Biochemist: The target is an FkbM family methyltransferase from Saprospiraceae: MLLFKSFWINLIVKTKIILWHDQIKWIVSRDFQSTKNPYYYGISDKEEFQLIDLVCKPGDVFFDIGANIGLYSIYFSKIKKLQCYQFEPNESARAINLKIQVLNAITHLNTLLPYALSNKNGQSYFTNNQDINNHLSDQVTGLKVDVKRLDDLNDLPQAHIIKIDTELEDYKVLLGAHRFLQSQCLKAIILEYNKSELQKVINLLSNYSFECIRMNKYKIIPNEDFQPSIAGNLLFIKRNLKL

The starting design is a 76-residue minibinder: MAGLSPEERHRVIEAAARELGREVAEVYGLDEEDVYDHALLYLLVADYESGDWRAALEELLAEARAERAREERERR

Where do they meet?

Structural biologist: Binder helices 1 and 3 gather around target Phe4 and Trp8, while helix 2 stretches from target Ile12 and Ile17 to Val102 and Leu103. All structures and binding effects here are computed, not measured. Each candidate is compared with the parent, the best design so far.

Biochemist: What is your estimate for binding with tryptophan in place of Asp37 and methionine in place of Ala39?

Structural biologist: It weakens, by this prediction. Position 37 keeps target Ile17 and adds Lys25, while 39 stays against target Trp8. These contacts don't explain the loss.

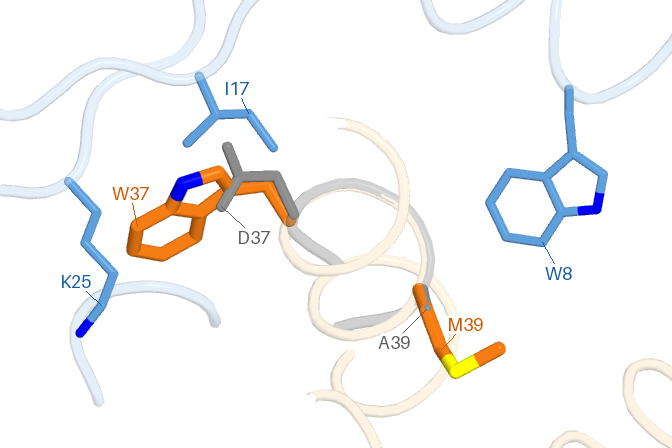
Tryptophan in place of Asp37 and methionine in place of Ala39, old side chains gray and new orange, with target Trp8, Ile17 and Lys25 blue. Only one of the repeated predictions is pictured each time, with dashes for its possible hydrogen bonds; a bond that most other predictions lack is treated as absent in the text.

Biochemist: Is affinity lost with tryptophan in place of each of Leu40, Val45 and Arg70?

Structural biologist: Yes, predicted affinity falls. Trp45 settles against target Leu98, Lys99 and Val102, but binder Leu41 and Leu44 lose contacts there, suggesting crowding. Position 40 trades target Leu103 for Lys25, and 70 leaves target Met1.

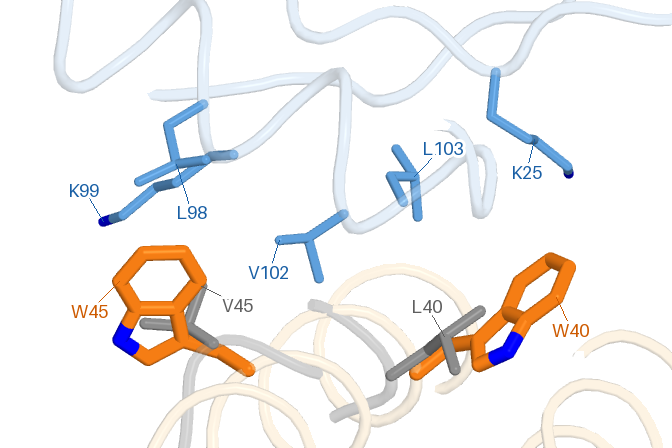
Tryptophan in place of Val45 and Leu40, with target Lys25, Leu98, Lys99, Val102 and Leu103.

Biochemist: Is binding gained or reduced with leucine in place of Ala39 and glutamate in place of Leu40?

Structural biologist: Greatly reduced, as modelled. Leu39 still meets target Trp8, but binder Val35 no longer does. Glu40 exchanges target Leu103 for a salt bridge to Lys25, which may not repay the lost hydrophobic contact.

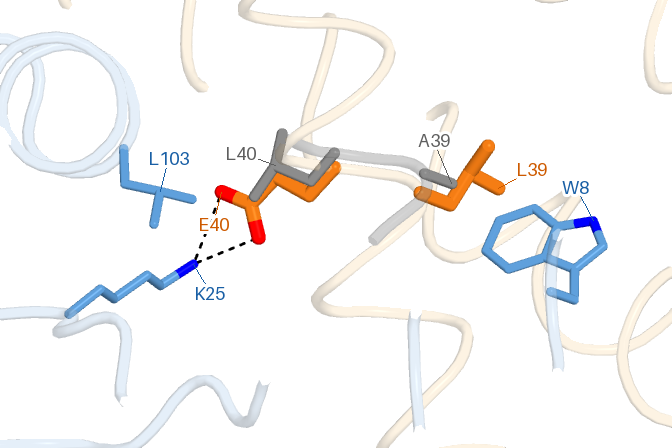
Glutamate in place of Leu40 and leucine in place of Ala39, with target Trp8, Lys25 and Leu103.

Biochemist: Is valine in place of Leu40, with alanine in place of Tyr48, worth pursuing?

Structural biologist: No, it is predicted to bind worse. Val40 only grazes target Leu103; Ala48 brushes target Val102 and loses Leu98 and Thr107. The shorter side chains probably leave this largely nonpolar patch poorly covered.

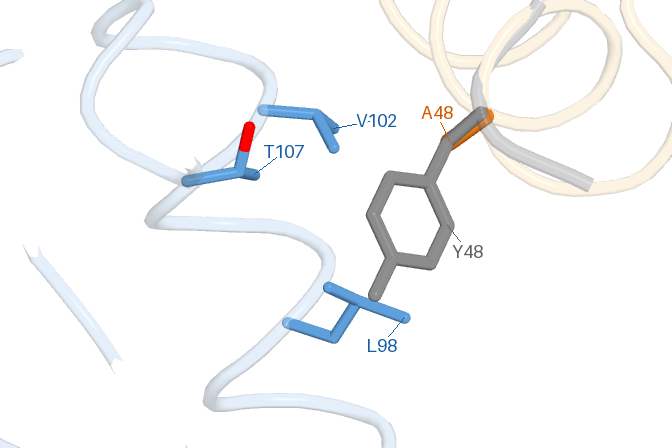
Alanine in place of Tyr48, with target Leu98, Val102 and Thr107.

Biochemist: Characterise the outcome of glutamine in place of each of Val35, Glu63 and Glu67.

Structural biologist: Severely impaired predicted binding. In the parent these touch target Trp8, Phe4 and Met1, respectively. The candidate cannot be placed reliably, so its contacts are unknown.

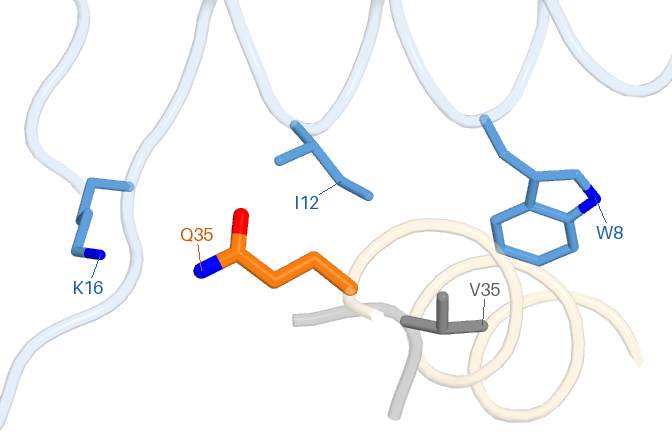
Glutamine in place of Val35, overlaid on the parent's pose, with target Trp8, Ile12 and Lys16.

Biochemist: I'm considering glutamate in place of Val35, tyrosine in place of Asp37 and tryptophan in place of Tyr48. Better or worse?

Structural biologist: Far worse; expected binding drops, and the binding geometry is uncertain. Burying a charge where Val35 meets target Trp8 could be costly, but the substitutions aren't separable.

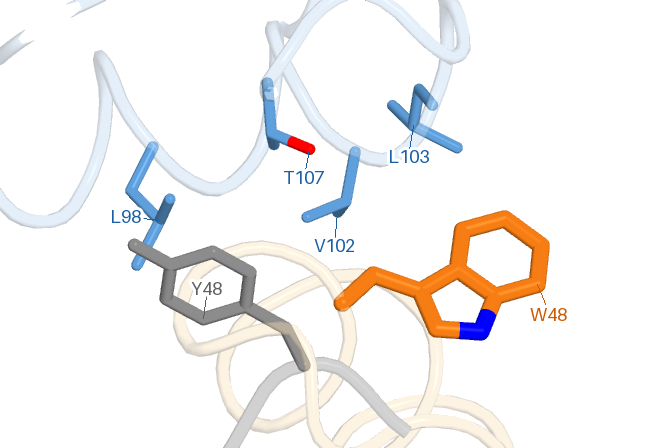
Tryptophan in place of Tyr48, overlaid on the parent's pose, with target Leu98, Val102 and Thr107.

Biochemist: Do methionine in place of Asp34, valine in place of Ala39 and arginine in place of Leu40 strengthen, weaken or preserve binding?

Structural biologist: They weaken it greatly, by this estimate. Positions 34 and 39 keep target Ile12 and Trp8. Arg40 retains target Leu103 but brings positive charge beside Lys25, suggesting repulsion. Binder Glu63 also loses target Phe4.

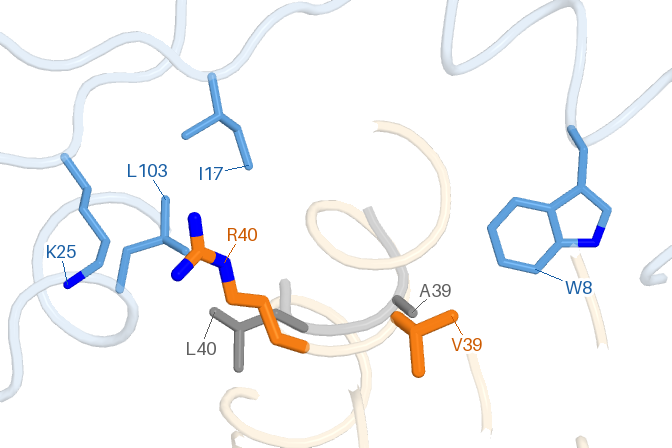
Arginine in place of Leu40 and valine in place of Ala39, with target Trp8, Lys25 and Leu103.

Biochemist: Is affinity lost with valine in place of Leu20, glutamate in place of Leu60 and aspartate in place of Glu63?

Structural biologist: Yes, computed affinity falls sharply. Position 20 loses its faint touch on target Trp8, 60 moves from Trp8 to target Leu2, and 63 from target Phe4 to Leu3. Stripping nonpolar cover from the tryptophan plausibly contributes.

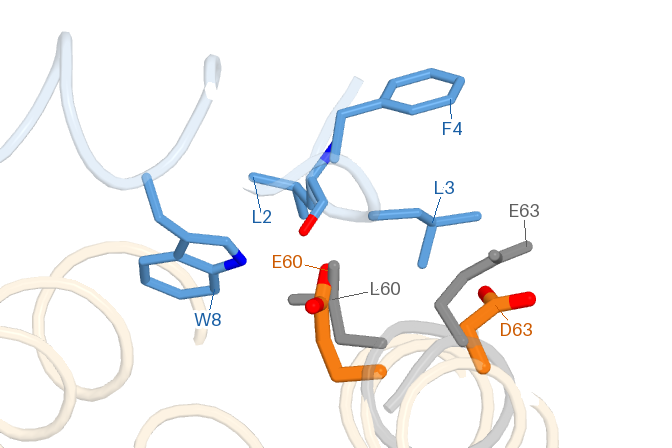
Glutamate in place of Leu60 and aspartate in place of Glu63, with target Leu2, Leu3, Phe4 and Trp8.

Biochemist: Is binding gained or reduced with glutamate in place of His38 and phenylalanine in place of Tyr48?

Structural biologist: Much reduced in the prediction, with no dependable pose. The parent's His38 nestles among target Leu11, Ile12 and Thr15, hydrogen-bonding to Thr15's backbone. A carboxylate may suit that niche poorly, though position 48 also loses its hydroxyl.

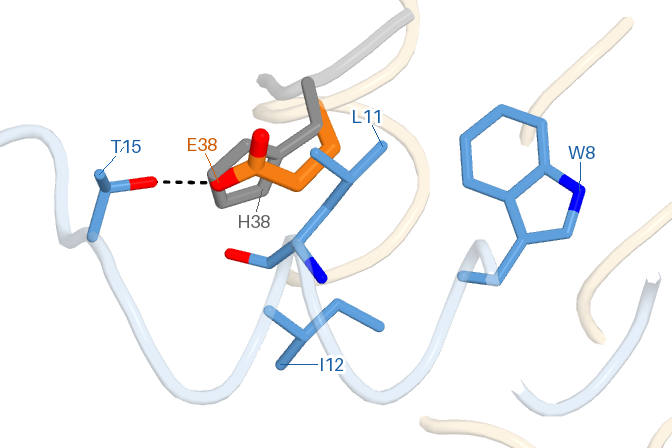
Glutamate in place of His38, with target Leu11, Ile12 and Thr15.

Biochemist: Is a candidate with glycine in place of Asp37, lysine in place of Ala39 and arginine in place of Glu63 worth pursuing?

Structural biologist: No, modelled binding is far worse, and its placement is unresolved. Glycine may loosen helix 2, and the other substitutions put positive charges where the parent meets target Trp8 and Phe4.

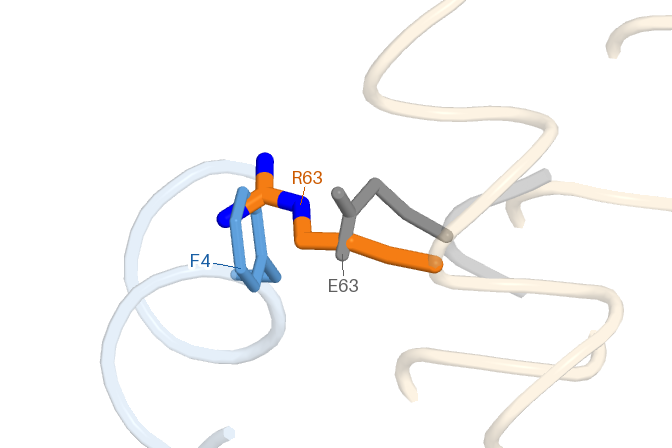
Arginine in place of Glu63, overlaid on the parent's pose, with target Phe4.

Biochemist: Characterise phenylalanine in place of Tyr28, threonine in place of Val35 and aspartate in place of Tyr48.

Structural biologist: Impaired binding, as computed. Position 28 loses target Trp8 and a backbone hydrogen bond to Lys5, Thr35 scarcely reaches Trp8, and Asp48 keeps only target Val102. Thinner packing on both hydrophobic patches is a likely cause.

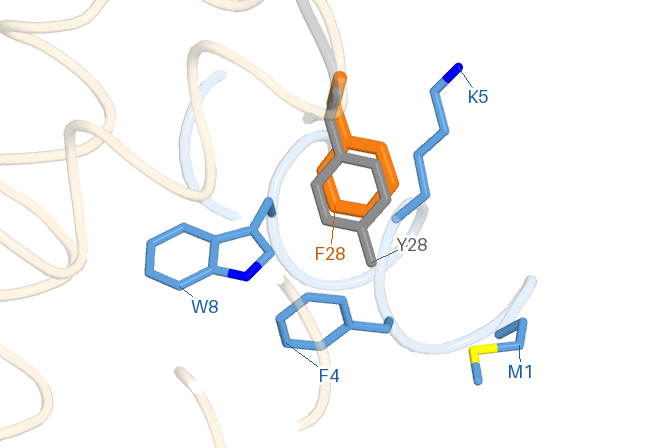
Phenylalanine in place of Tyr28, with target Phe4, Lys5 and Trp8.

Biochemist: Suppose I order arginine in place of Tyr28, tyrosine in place of Asp37 and lysine in place of Leu40. Better or worse?

Structural biologist: Much worse; predicted binding drops, and no trustworthy arrangement emerges. Charged side chains may be poor replacements against target Phe4, Trp8 and Leu103, especially with target Lys5 and Lys25 nearby.

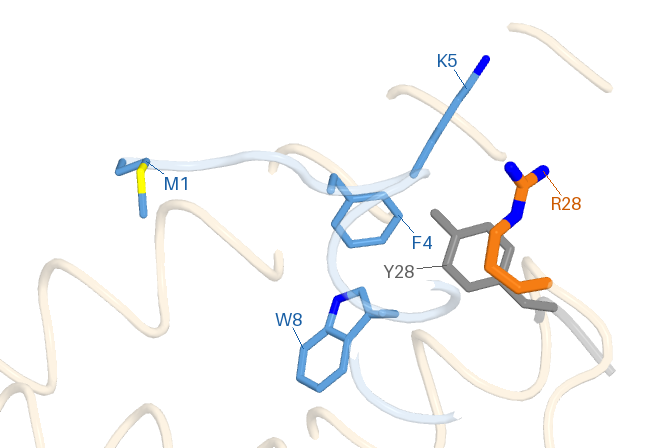
Arginine in place of Tyr28, with target Phe4, Lys5 and Trp8.

Biochemist: What is your estimate for alanine in place of Leu20 and asparagine in place of Asp37?

Structural biologist: Binding strengthens, by this estimate, and this candidate becomes the parent. Ala20 gives up a marginal touch on target Trp8, while Asn37 keeps target Ile17. Binder Leu30 gains Trp8 as binder Ala39 loses it, and binder Tyr28 and Leu60 engage target Leu3. That resettling may help, but neither substitution can take sole credit.

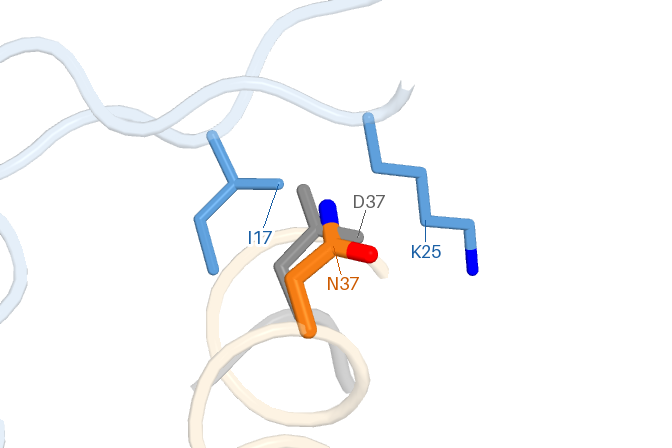
Asparagine in place of Asp37, with target Ile17 and Lys25.

Biochemist: Does this parent lose affinity with alanine in place of Leu41 and aspartate in place of Glu63?

Structural biologist: Yes, a large loss is predicted. Ala41 loses target Lys99 and only skims Leu103. Asp63 leaves target Leu3 and Phe4 to hydrogen-bond with Ser6, while binder Tyr28 loses Phe4 and its hydrogen bonds. The new contacts apparently cannot compensate.

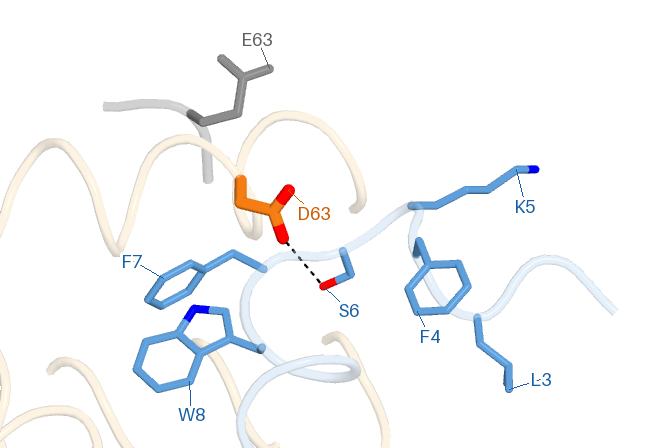
Aspartate in place of Glu63, with target Leu3, Phe4 and Ser6.

Biochemist: Is binding gained or reduced with glutamate in place of Leu40, tryptophan in place of Tyr42 and phenylalanine in place of Leu60?

Structural biologist: Sharply reduced, as modelled. Trp42 gains target Phe7 and Trp8; Phe60 keeps Trp8 but loses target Leu3. Glu40 again swaps target Leu103 for a Lys25 salt bridge, making it a suspect.

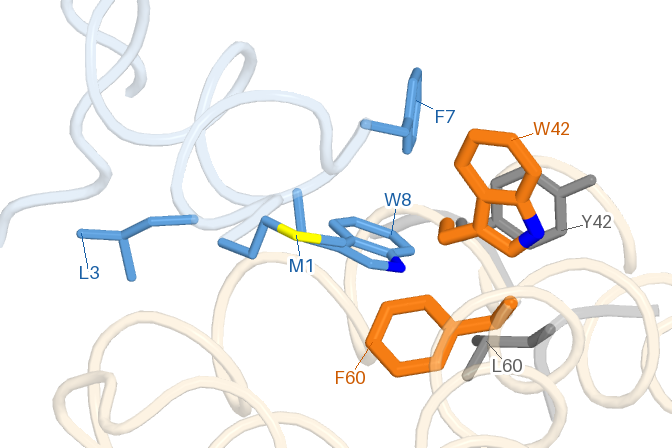
Phenylalanine in place of Leu60 and tryptophan in place of Tyr42, with target Leu3, Phe7 and Trp8.

Biochemist: Are isoleucine in place of Val24, glutamate in place of Tyr36 and alanine in place of Leu44 worth pursuing together?

Structural biologist: Yes, predicted binding is better, and all three carry forward. Ile24 stays on target Trp8, Glu36 loses a glancing contact with target Lys25, and Ala44 keeps target Val102 while releasing Leu103. Isoleucine might fit more snugly, but the contacts don't explain the gain.

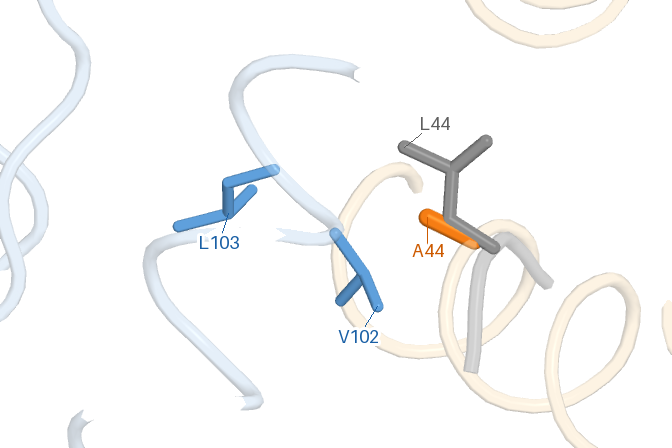
Alanine in place of Leu44, with target Val102 and Leu103.

Biochemist: Characterise tryptophan in place of both His10 and Ala44, with phenylalanine in place of His38.

Structural biologist: Heavily impaired binding is expected, without a credible pose. The parent's His10 and His38 hydrogen-bond to the target backbone at Leu103 and Thr15, respectively. Phenylalanine's ring cannot make that bond, and the tryptophans may crowd the interface.

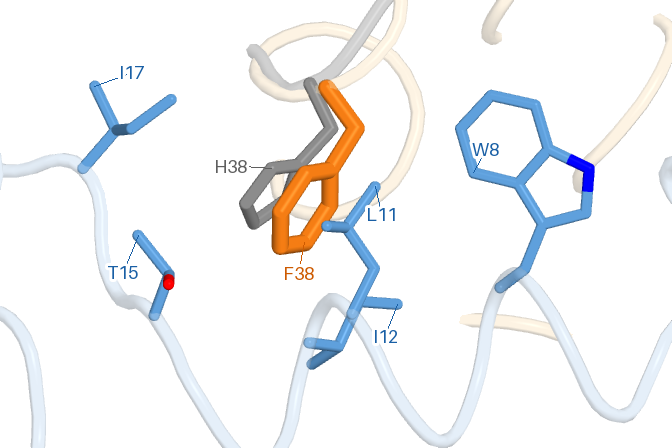
Phenylalanine in place of His38, overlaid on the parent's pose, with target Trp8, Leu11, Ile12 and Thr15.

Biochemist: Which design comes out best?

Structural biologist: The one carrying Ala20, Ile24, Glu36, Asn37 and Ala44, predicted to bind better than the start and with a confidently modelled interface: MAGLSPEERHRVIEAAAREAGREIAEVYGLDEEDVENHALLYLAVADYESGDWRAALEELLAEARAERAREERERR

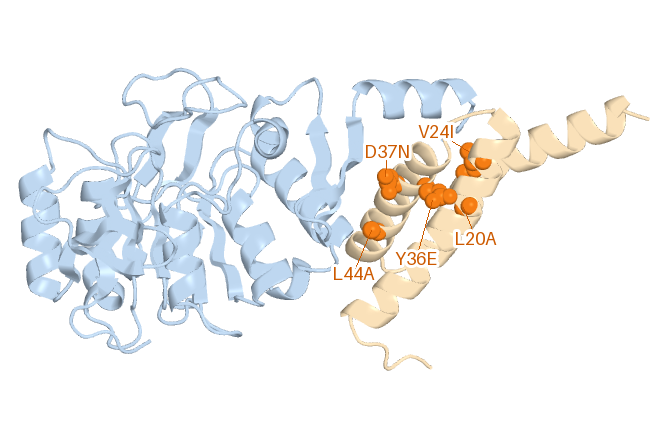
The final complex, target pale blue and binder pale orange, with substituted side chains as orange spheres.

Biochemist: What does this target want from a binder?

Structural biologist: The predictions favor nonpolar cover on two patches. Binder Ile24, Tyr28, Leu30, Val35 and Leu60 surround target Trp8, while binder Leu40, Leu41 and Tyr48 cover the surface around target Val102 and Leu103, where alanine suffices at 44.

They also favor well-placed polar groups: binder His10 and His38 bonding to the target backbone, Asn37 hydrogen-bonding to target Lys25, and Asp34 pairing with target Lys16. Binder Glu63 has the reach to lie against target Leu3 and Phe4.

They disfavor charge at binder positions 28, 35, 40 and 60, larger residues at 39, shortening 41, 48 or 63, and replacing either histidine. Every candidate combines substitutions, so each of these preferences remains an inference.